Side-chain replacements in a nanobody against a YkuD domain-containing protein

The target is a YkuD domain-containing protein: MNKELFNKASKADFSKILINKGYAYFTKGKYNLNIIGIRNSGNNVTNKFDDVIVLEYIDMYGIKSRNIFAATTDPGITSMTKPVSYKGCAILVPGQYRSAWKLGYHKGKYEAIVQYKPVKVYRDNNKDAVYDFNPKTIEEGTFGINIHKAGKHSTQVDNWSAGCQVLANKEDFDTLMKLAHRQISQGYGKLFTYTLINEEDL

The starting nanobody, numbered sequentially along its chain, is the first reference: QLQLVESGGGLVQAGGSLRLSCTASGSNYDMGWFRQGPGKEREFVAYIRLSDGTTYYADSVKGRFTISRDNAKNTLYLQMNSLKSEDTAVYYCAARVLVYGNQLYVWGKGTRVTVSS

Structure prediction before any mutation:
Amino acid sequence: MNKELFNKASKADFSKILINKGYAYFTKGKYNLNIIGIRNSGNNVTNKFDDVIVLEYIDMYGIKSRNIFAATTDPGITSMTKPVSYKGCAILVPGQYRSAWKLGYHKGKYEAIVQYKPVKVYRDNNKDAVYDFNPKTIEEGTFGINIHKAGKHSTQVDNWSAGCQVLANKEDFDTLMKLAHRQISQGYGKLFTYTLINEEDL
Amino acid sequence: QLQLVESGGGLVQAGGSLRLSCTASGSNYDMGWFRQGPGKEREFVAYIRLSDGTTYYADSVKGRFTISRDNAKNTLYLQMNSLKSEDTAVYYCAARVLVYGNQLYVWGKGTRVTVSS
Repeated sequence: MNKELFNKASKADFSKILINKGYAYFTKGKYNLNIIGIRNSGNNVTNKFDDVIVLEYIDMYGIKSRNIFAATTDPGITSMTKPVSYKGCAILVPGQYRSAWKLGYHKGKYEAIVQYKPVKVYRDNNKDAVYDFNPKTIEEGTFGINIHKAGKHSTQVDNWSAGCQVLANKEDFDTLMKLAHRQISQGYGKLFTYTLINEEDL
Repeated sequence: QLQLVESGGGLVQAGGSLRLSCTASGSNYDMGWFRQGPGKEREFVAYIRLSDGTTYYADSVKGRFTISRDNAKNTLYLQMNSLKSEDTAVYYCAARVLVYGNQLYVWGKGTRVTVSS
């Protein structure tokens, strides 16, 4: 876990950050979820869950709540060095992707938040352990970039992410899925907005 | 570990007043009062934000209840005036704590308030 990034995220004012970037920040009603990925500032593949996913919403009592989950927003070392696509790994471009995810099944195995609409990715075709965020490689499409979980005892990313947004532990993922279902039951829709920002934006 | 101990509950006639107290074993938390009436779910009553002392009230108690805090004594108060029968409930003191990135409520045991007609 990236304790420095975690501490920054715990103190951040995400409403101001998102508004200043021209993004929506949802404030209406209970369980109208803000799901925000934060990519740490390093360019080297650490093969660790050193990013965070922040979940902000108004709880059942009308009080603002924040969860900060250890995650990765980048491919693991296996996917970076042996990508399945000749164009290289898909790395999600920072931005707000309105209603671009839905509930579905990750690899047909378990319920997760799966990509529904096209998103933008960098293509990293260096096939090494260094992320390449080259704007000229940006491609828009459907790549199966899901929000899901790692294995029960994983401390390393390896092949858990080939571009997916992956929570490090099951308990945090179970919380995310519970809250995703609550958004639906509270009438804020079956689609989910995901916002990816950089640590520098904090 | 944070501990919260409520006191001041009891039987009171409608229109009467009662003051609840909650002693905390530590400081530096947002705190509030919640209640659970017979056959009902726990609901928000009043809340005070640590950072600036801003207070919040449920619509059903605005103008009748006042939340306050004595920082020197680590004690939260709820002054309840013009009590109604629908205010009958177990009243819980709560604090908001951050545990490994998760905001959680820490609850007291509760104190019973019964408002008779």

All structures and effects on binding here come from a model's predictions, and none is measured.

Problem. How does the binder replacement L98M fare?

Solution. The predicted effect is strongly negative. L98 only grazes S10 in a target helix, yet the methionine mutant cannot be placed reliably. So faint a contact does not explain the loss.

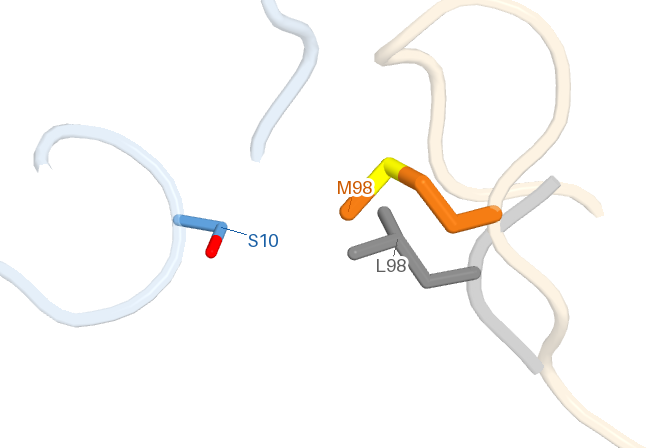
L98M beside target S10, with the old side chain gray, the new one orange and the target blue. These views use one predicted model apiece and draw its polar contacts as dashes; the text follows the consensus of the predictions, so the two can differ.

Problem. What does Y47R do?

Solution. It is computed to be highly unfavorable. Binder Y47 rests on I63 in a target strand, and with arginine no dependable pose emerges. A charge may suit this hydrophobic contact poorly.

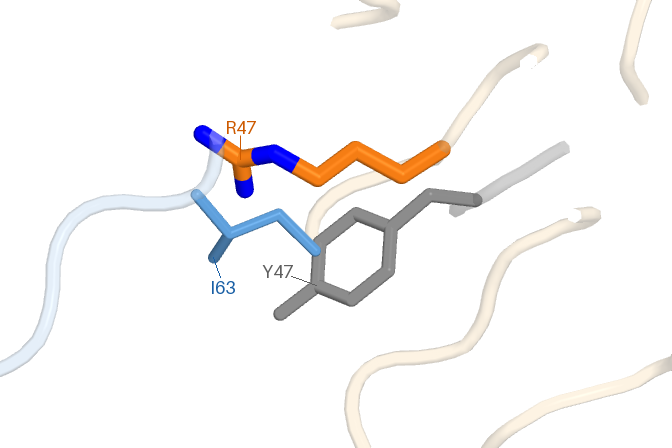
Y47R beside target I63.

Problem. What about Y47W?

Solution. Predicted binding is much weaker. The tyrosine's packing on target I63 gives way to an uncertain pose, perhaps because tryptophan needs more room.

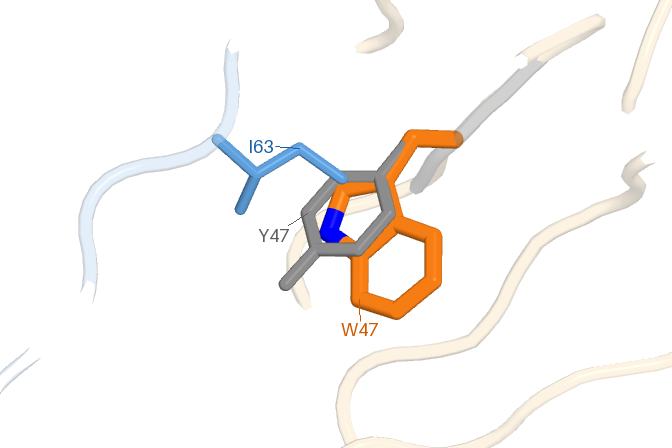
Y47W laid onto the reference pose, with target I63.

Problem. How does Y105F compare with the reference?

Solution. It is far inferior by the score. Binder Y105 lies against target D59, Y61 and I63 and hydrogen-bonds to D59. Phenylalanine lacks only the hydroxyl, yet the pose becomes unreliable, suggesting that this bond matters.

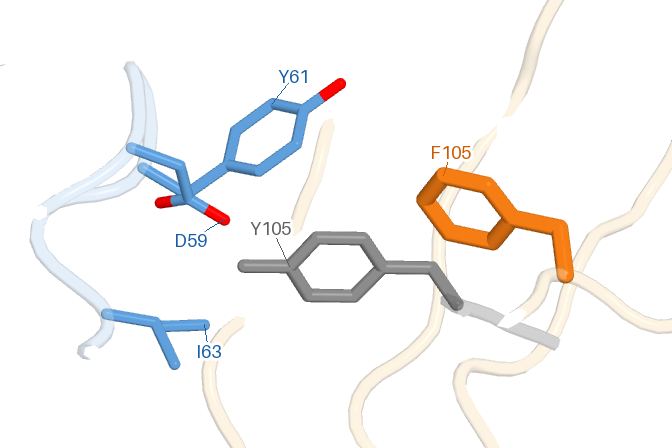
Y105F with target D59, Y61 and I63.

Problem. What follows from Y47F/L98I?

Solution. The mutant is expected to be a much weaker binder. Contacts with target I63 and, faintly, S10 give way to an unresolved placement. Both replacements are conservative, and neither can be blamed alone.

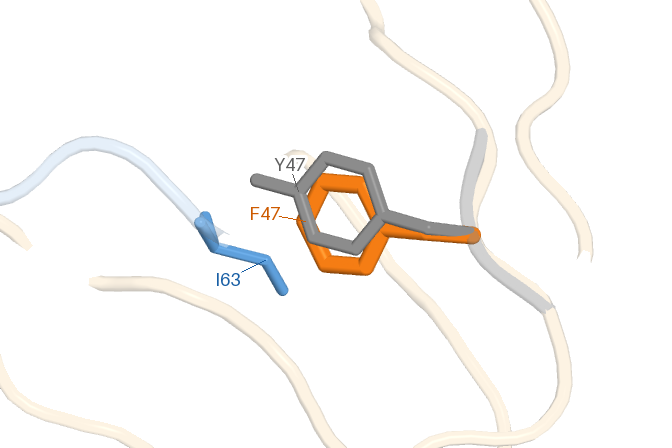
Y47F laid onto the reference pose, with target I63.

Problem. What is the effect of R96N?

Solution. The predicted effect is strongly negative. Binder R96 hydrogen-bonds to target S65 and the K64 backbone, while the mutant has no trustworthy pose. Asparagine may be too short for those bonds and too polar to offer packing instead.

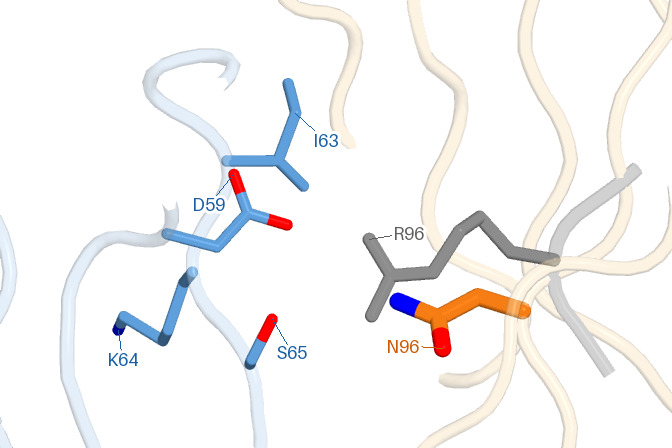
R96N with target D59, I63, K64 and S65.

Problem. How does Y100N/G101W fare?

Solution. Predicted binding is much stronger, and this mutant becomes the reference. Binder W101 keeps glycine's backbone hydrogen bond to target I68 and adds packing on that residue and on F6, N7 and S10 of the target helix. Binder Y100 only brushed target F6 and I68, and N100 makes no lasting contact. The broad indole ring plausibly supplies the gain, though neither replacement is tested alone.

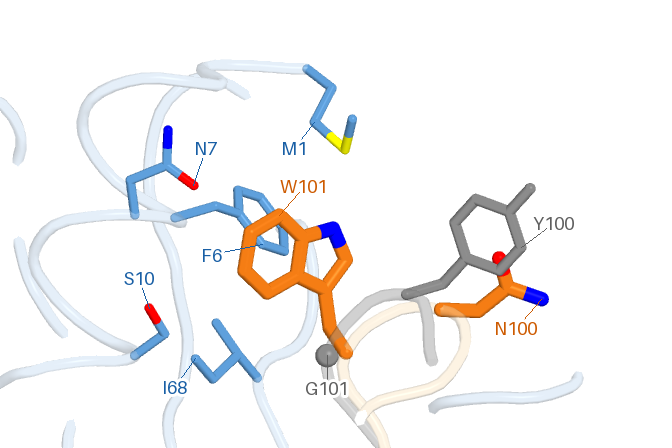
Y100N/G101W with target M1, F6, N7, S10 and I68.

Problem. What does R96F do to this reference?

Solution. It is computed to be highly unfavorable. Here binder R96 forms a salt bridge with target D59 and a hydrogen bond with S65, whereas phenylalanine merely skims target I63. Binder Y47 also loses its packing on I63, and binder Q103 a hydrogen bond to the target R66 backbone. The rigid ring may unsettle its neighbors.

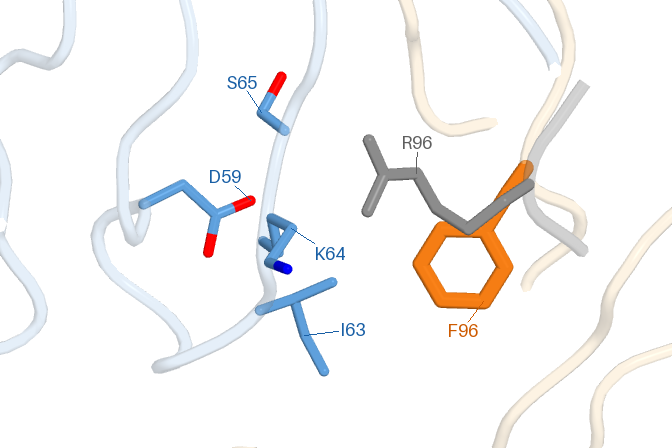
R96F with target D59, I63, K64 and S65.

Problem. How does L98M fare in this background?

Solution. The predicted effect is positive, and M98 is kept. Neither leucine nor methionine touches the target consistently, so contacts do not explain the reversal. A replacement's effect can depend on the surrounding sequence.

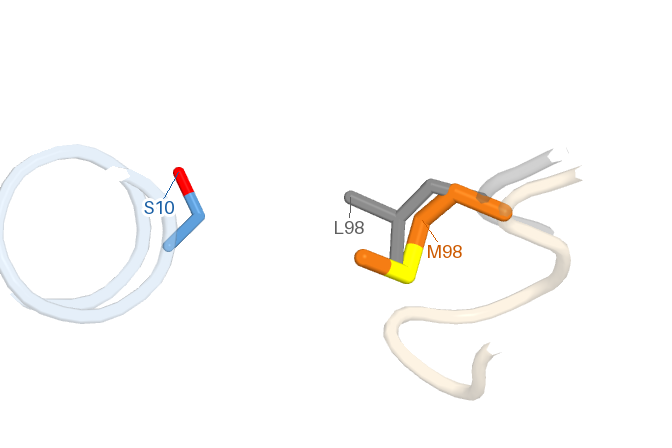
L98M with target S10.

Problem. What happens with R96I?

Solution. The mutant is superior by the score and becomes the reference. Arginine's hydrogen bond, here to the target K64 backbone, is exchanged for packing on target I63. Binder Q103 gains hydrogen bonds to target K64 and N67 and packing on S65, while binder N102 loses its bond to N67. A compact hydrophobic side chain may help the adjoining strands settle together.

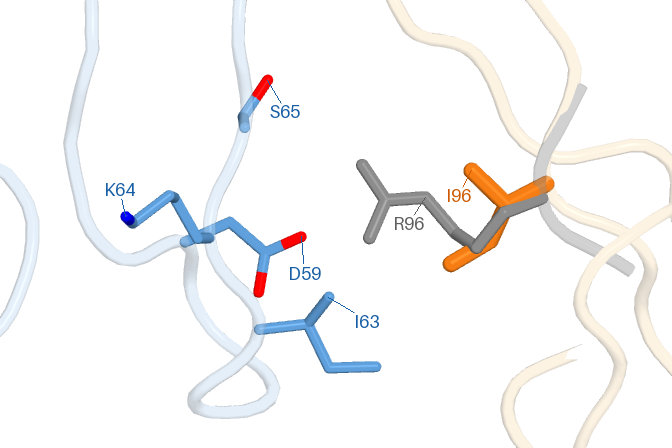
R96I with target D59, I63, K64 and S65.

Problem. How does L50W compare?

Solution. Predicted binding is essentially unchanged, so L50 stays. Neither side chain holds a contact with the target, which probably makes the added bulk immaterial.

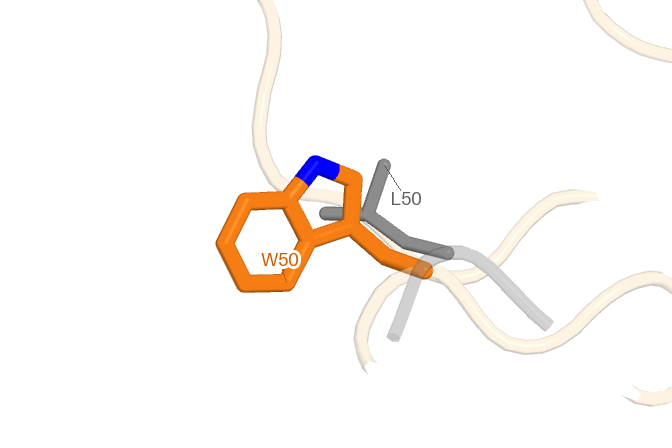
L50W, with no target residue near enough to draw.

Problem. What follows from W101L/Q103W?

Solution. A much weaker binder is expected. In the reference, W101 covers the target helix and I68, and Q103 engages the target strand from K64 to N67. The mutant cannot be positioned with confidence. Less coverage, loss of the glutamine amide, or both could be responsible.

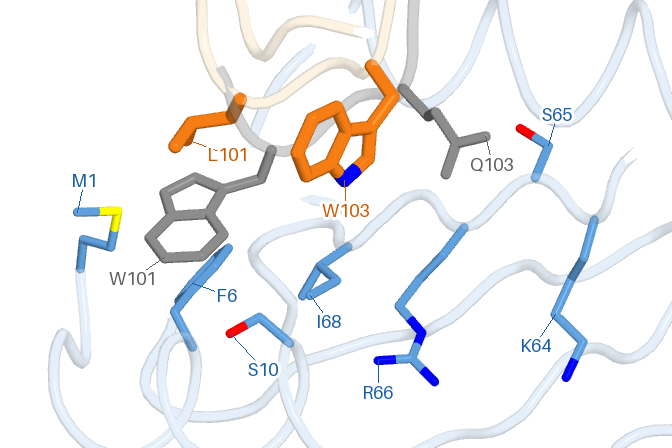
W101L/Q103W laid onto the reference pose, with target M1, F6, S10, K64, S65, R66 and I68.

Problem. What about W101L/N102Q?

Solution. It is far inferior by the score. Of tryptophan's target partners, leucine retains only F6. Binder N102 rests on target N67 and hydrogen-bonds to D172, whereas the longer glutamine bonds to target T175. Binder Q103 also loses its backbone pairing with target R66. Reduced packing at 101 would fit both leucine mutants, but neither isolates it.

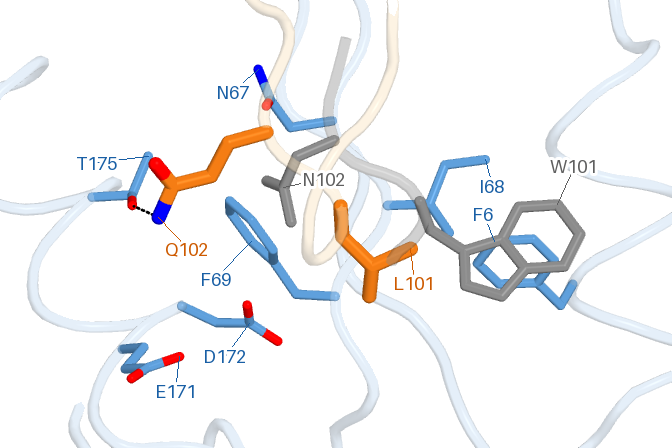
W101L/N102Q with target F6, N67, I68, F69, E171, D172 and T175.

Problem. What does Y47N/Y105R do?

Solution. The predicted effect is strongly negative. Binder Y47 now only grazes target I63, while binder Y105 bonds to target D59 and lies on Y61 and I63. No reliable pose remains. Losing Y105 is the likelier cause, given Y105F, though Y47N may contribute.

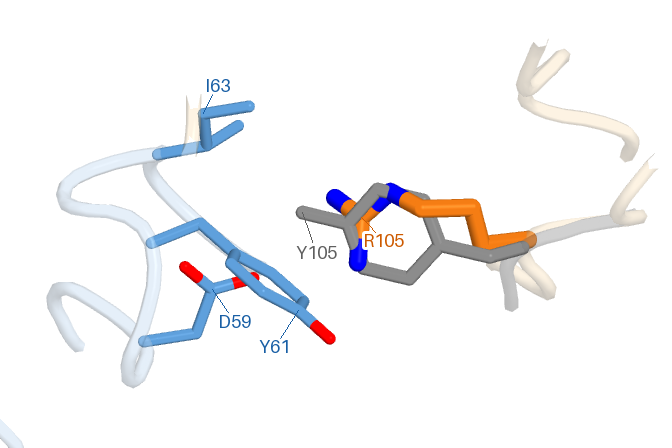
Y105R laid onto the reference pose, with target D59, Y61 and I63.

Problem. How does Y47P/N102P fare?

Solution. Predicted binding is much weaker. Binder P47 packs against target I63, but P102 gives up target N67 and D172, and the pose shifts. Binder F44 gains contacts with target Y61 and G62, and binder Y56 with target K64. Meanwhile binder I96 leaves target I63, and W101 leaves target F6 and N7. Proline restricts the backbone, so either replacement could cause the shift.

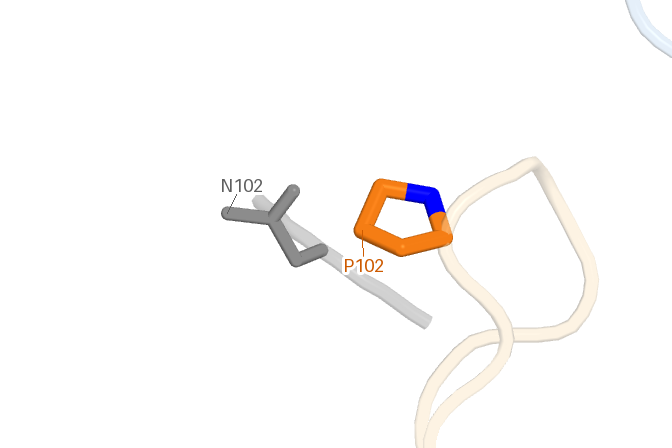
N102P with the old binder laid onto the new pose and no target residue near enough to draw.

Problem. What is the effect of Y47M/L104K?

Solution. It is computed to be favorable, and both replacements are kept. Binder M47 packs against target I63, which tyrosine only brushed, although binder I96 loses its own contact there. Neither L104 nor K104 steadily touches the target. Flexible methionine may fit I63 more closely, but its share of the gain is not isolated.

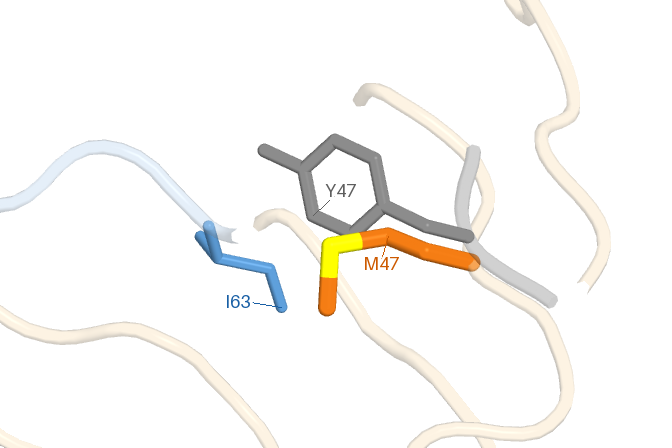
Y47M beside target I63.

The best design overall carries Y47M/R96I/L98M/Y100N/G101W/L104K, has a confidently modelled interface, and is predicted to bind far more strongly than the start: QLQLVESGGGLVQAGGSLRLSCTASGSNYDMGWFRQGPGKEREFVAMIRLSDGTTYYADSVKGRFTISRDNAKNTLYLQMNSLKSEDTAVYYCAAIVMVNWNQKYVWGKGTRVTVSS

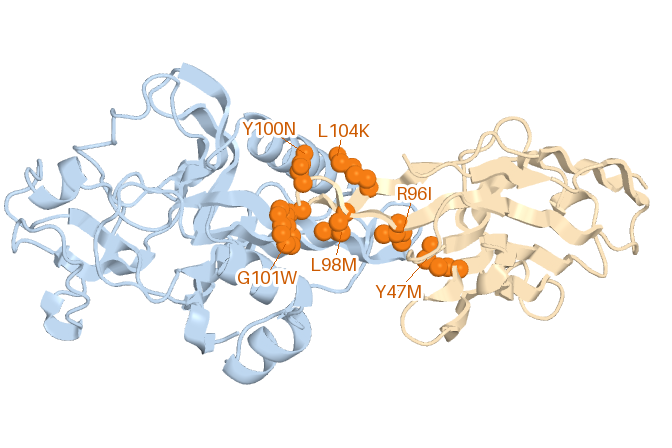
The final complex, with the target pale blue, the binder pale orange and side chains that differ from the start as orange spheres.

Against this target, the predictions favor a binder that covers two patches and pairs with the strand between them. At target F6, N7, S10 and I68, they favor a large aromatic side chain, tryptophan, at binder position 101. Around target Y61 and I63, they favor packing by binder F34, R42, F44, M47 and W107, with a tyrosine at 105 whose hydroxyl can reach target D59. In between, the amide-bearing binder residues N102 and Q103 engage target D172 and the K64 to N67 strand. Isoleucine is the preferred residue tried at binder 96, and methionine at 98 helps only in the background containing Y100N/G101W.

The predictions disfavor arginine or tryptophan at binder 47, asparagine or phenylalanine at 96, and removal of the hydroxyl at 105. On the evidence of paired replacements only, they also argue against leucine at 101, the tested changes to N102 and Q103, and prolines at 47 and 102.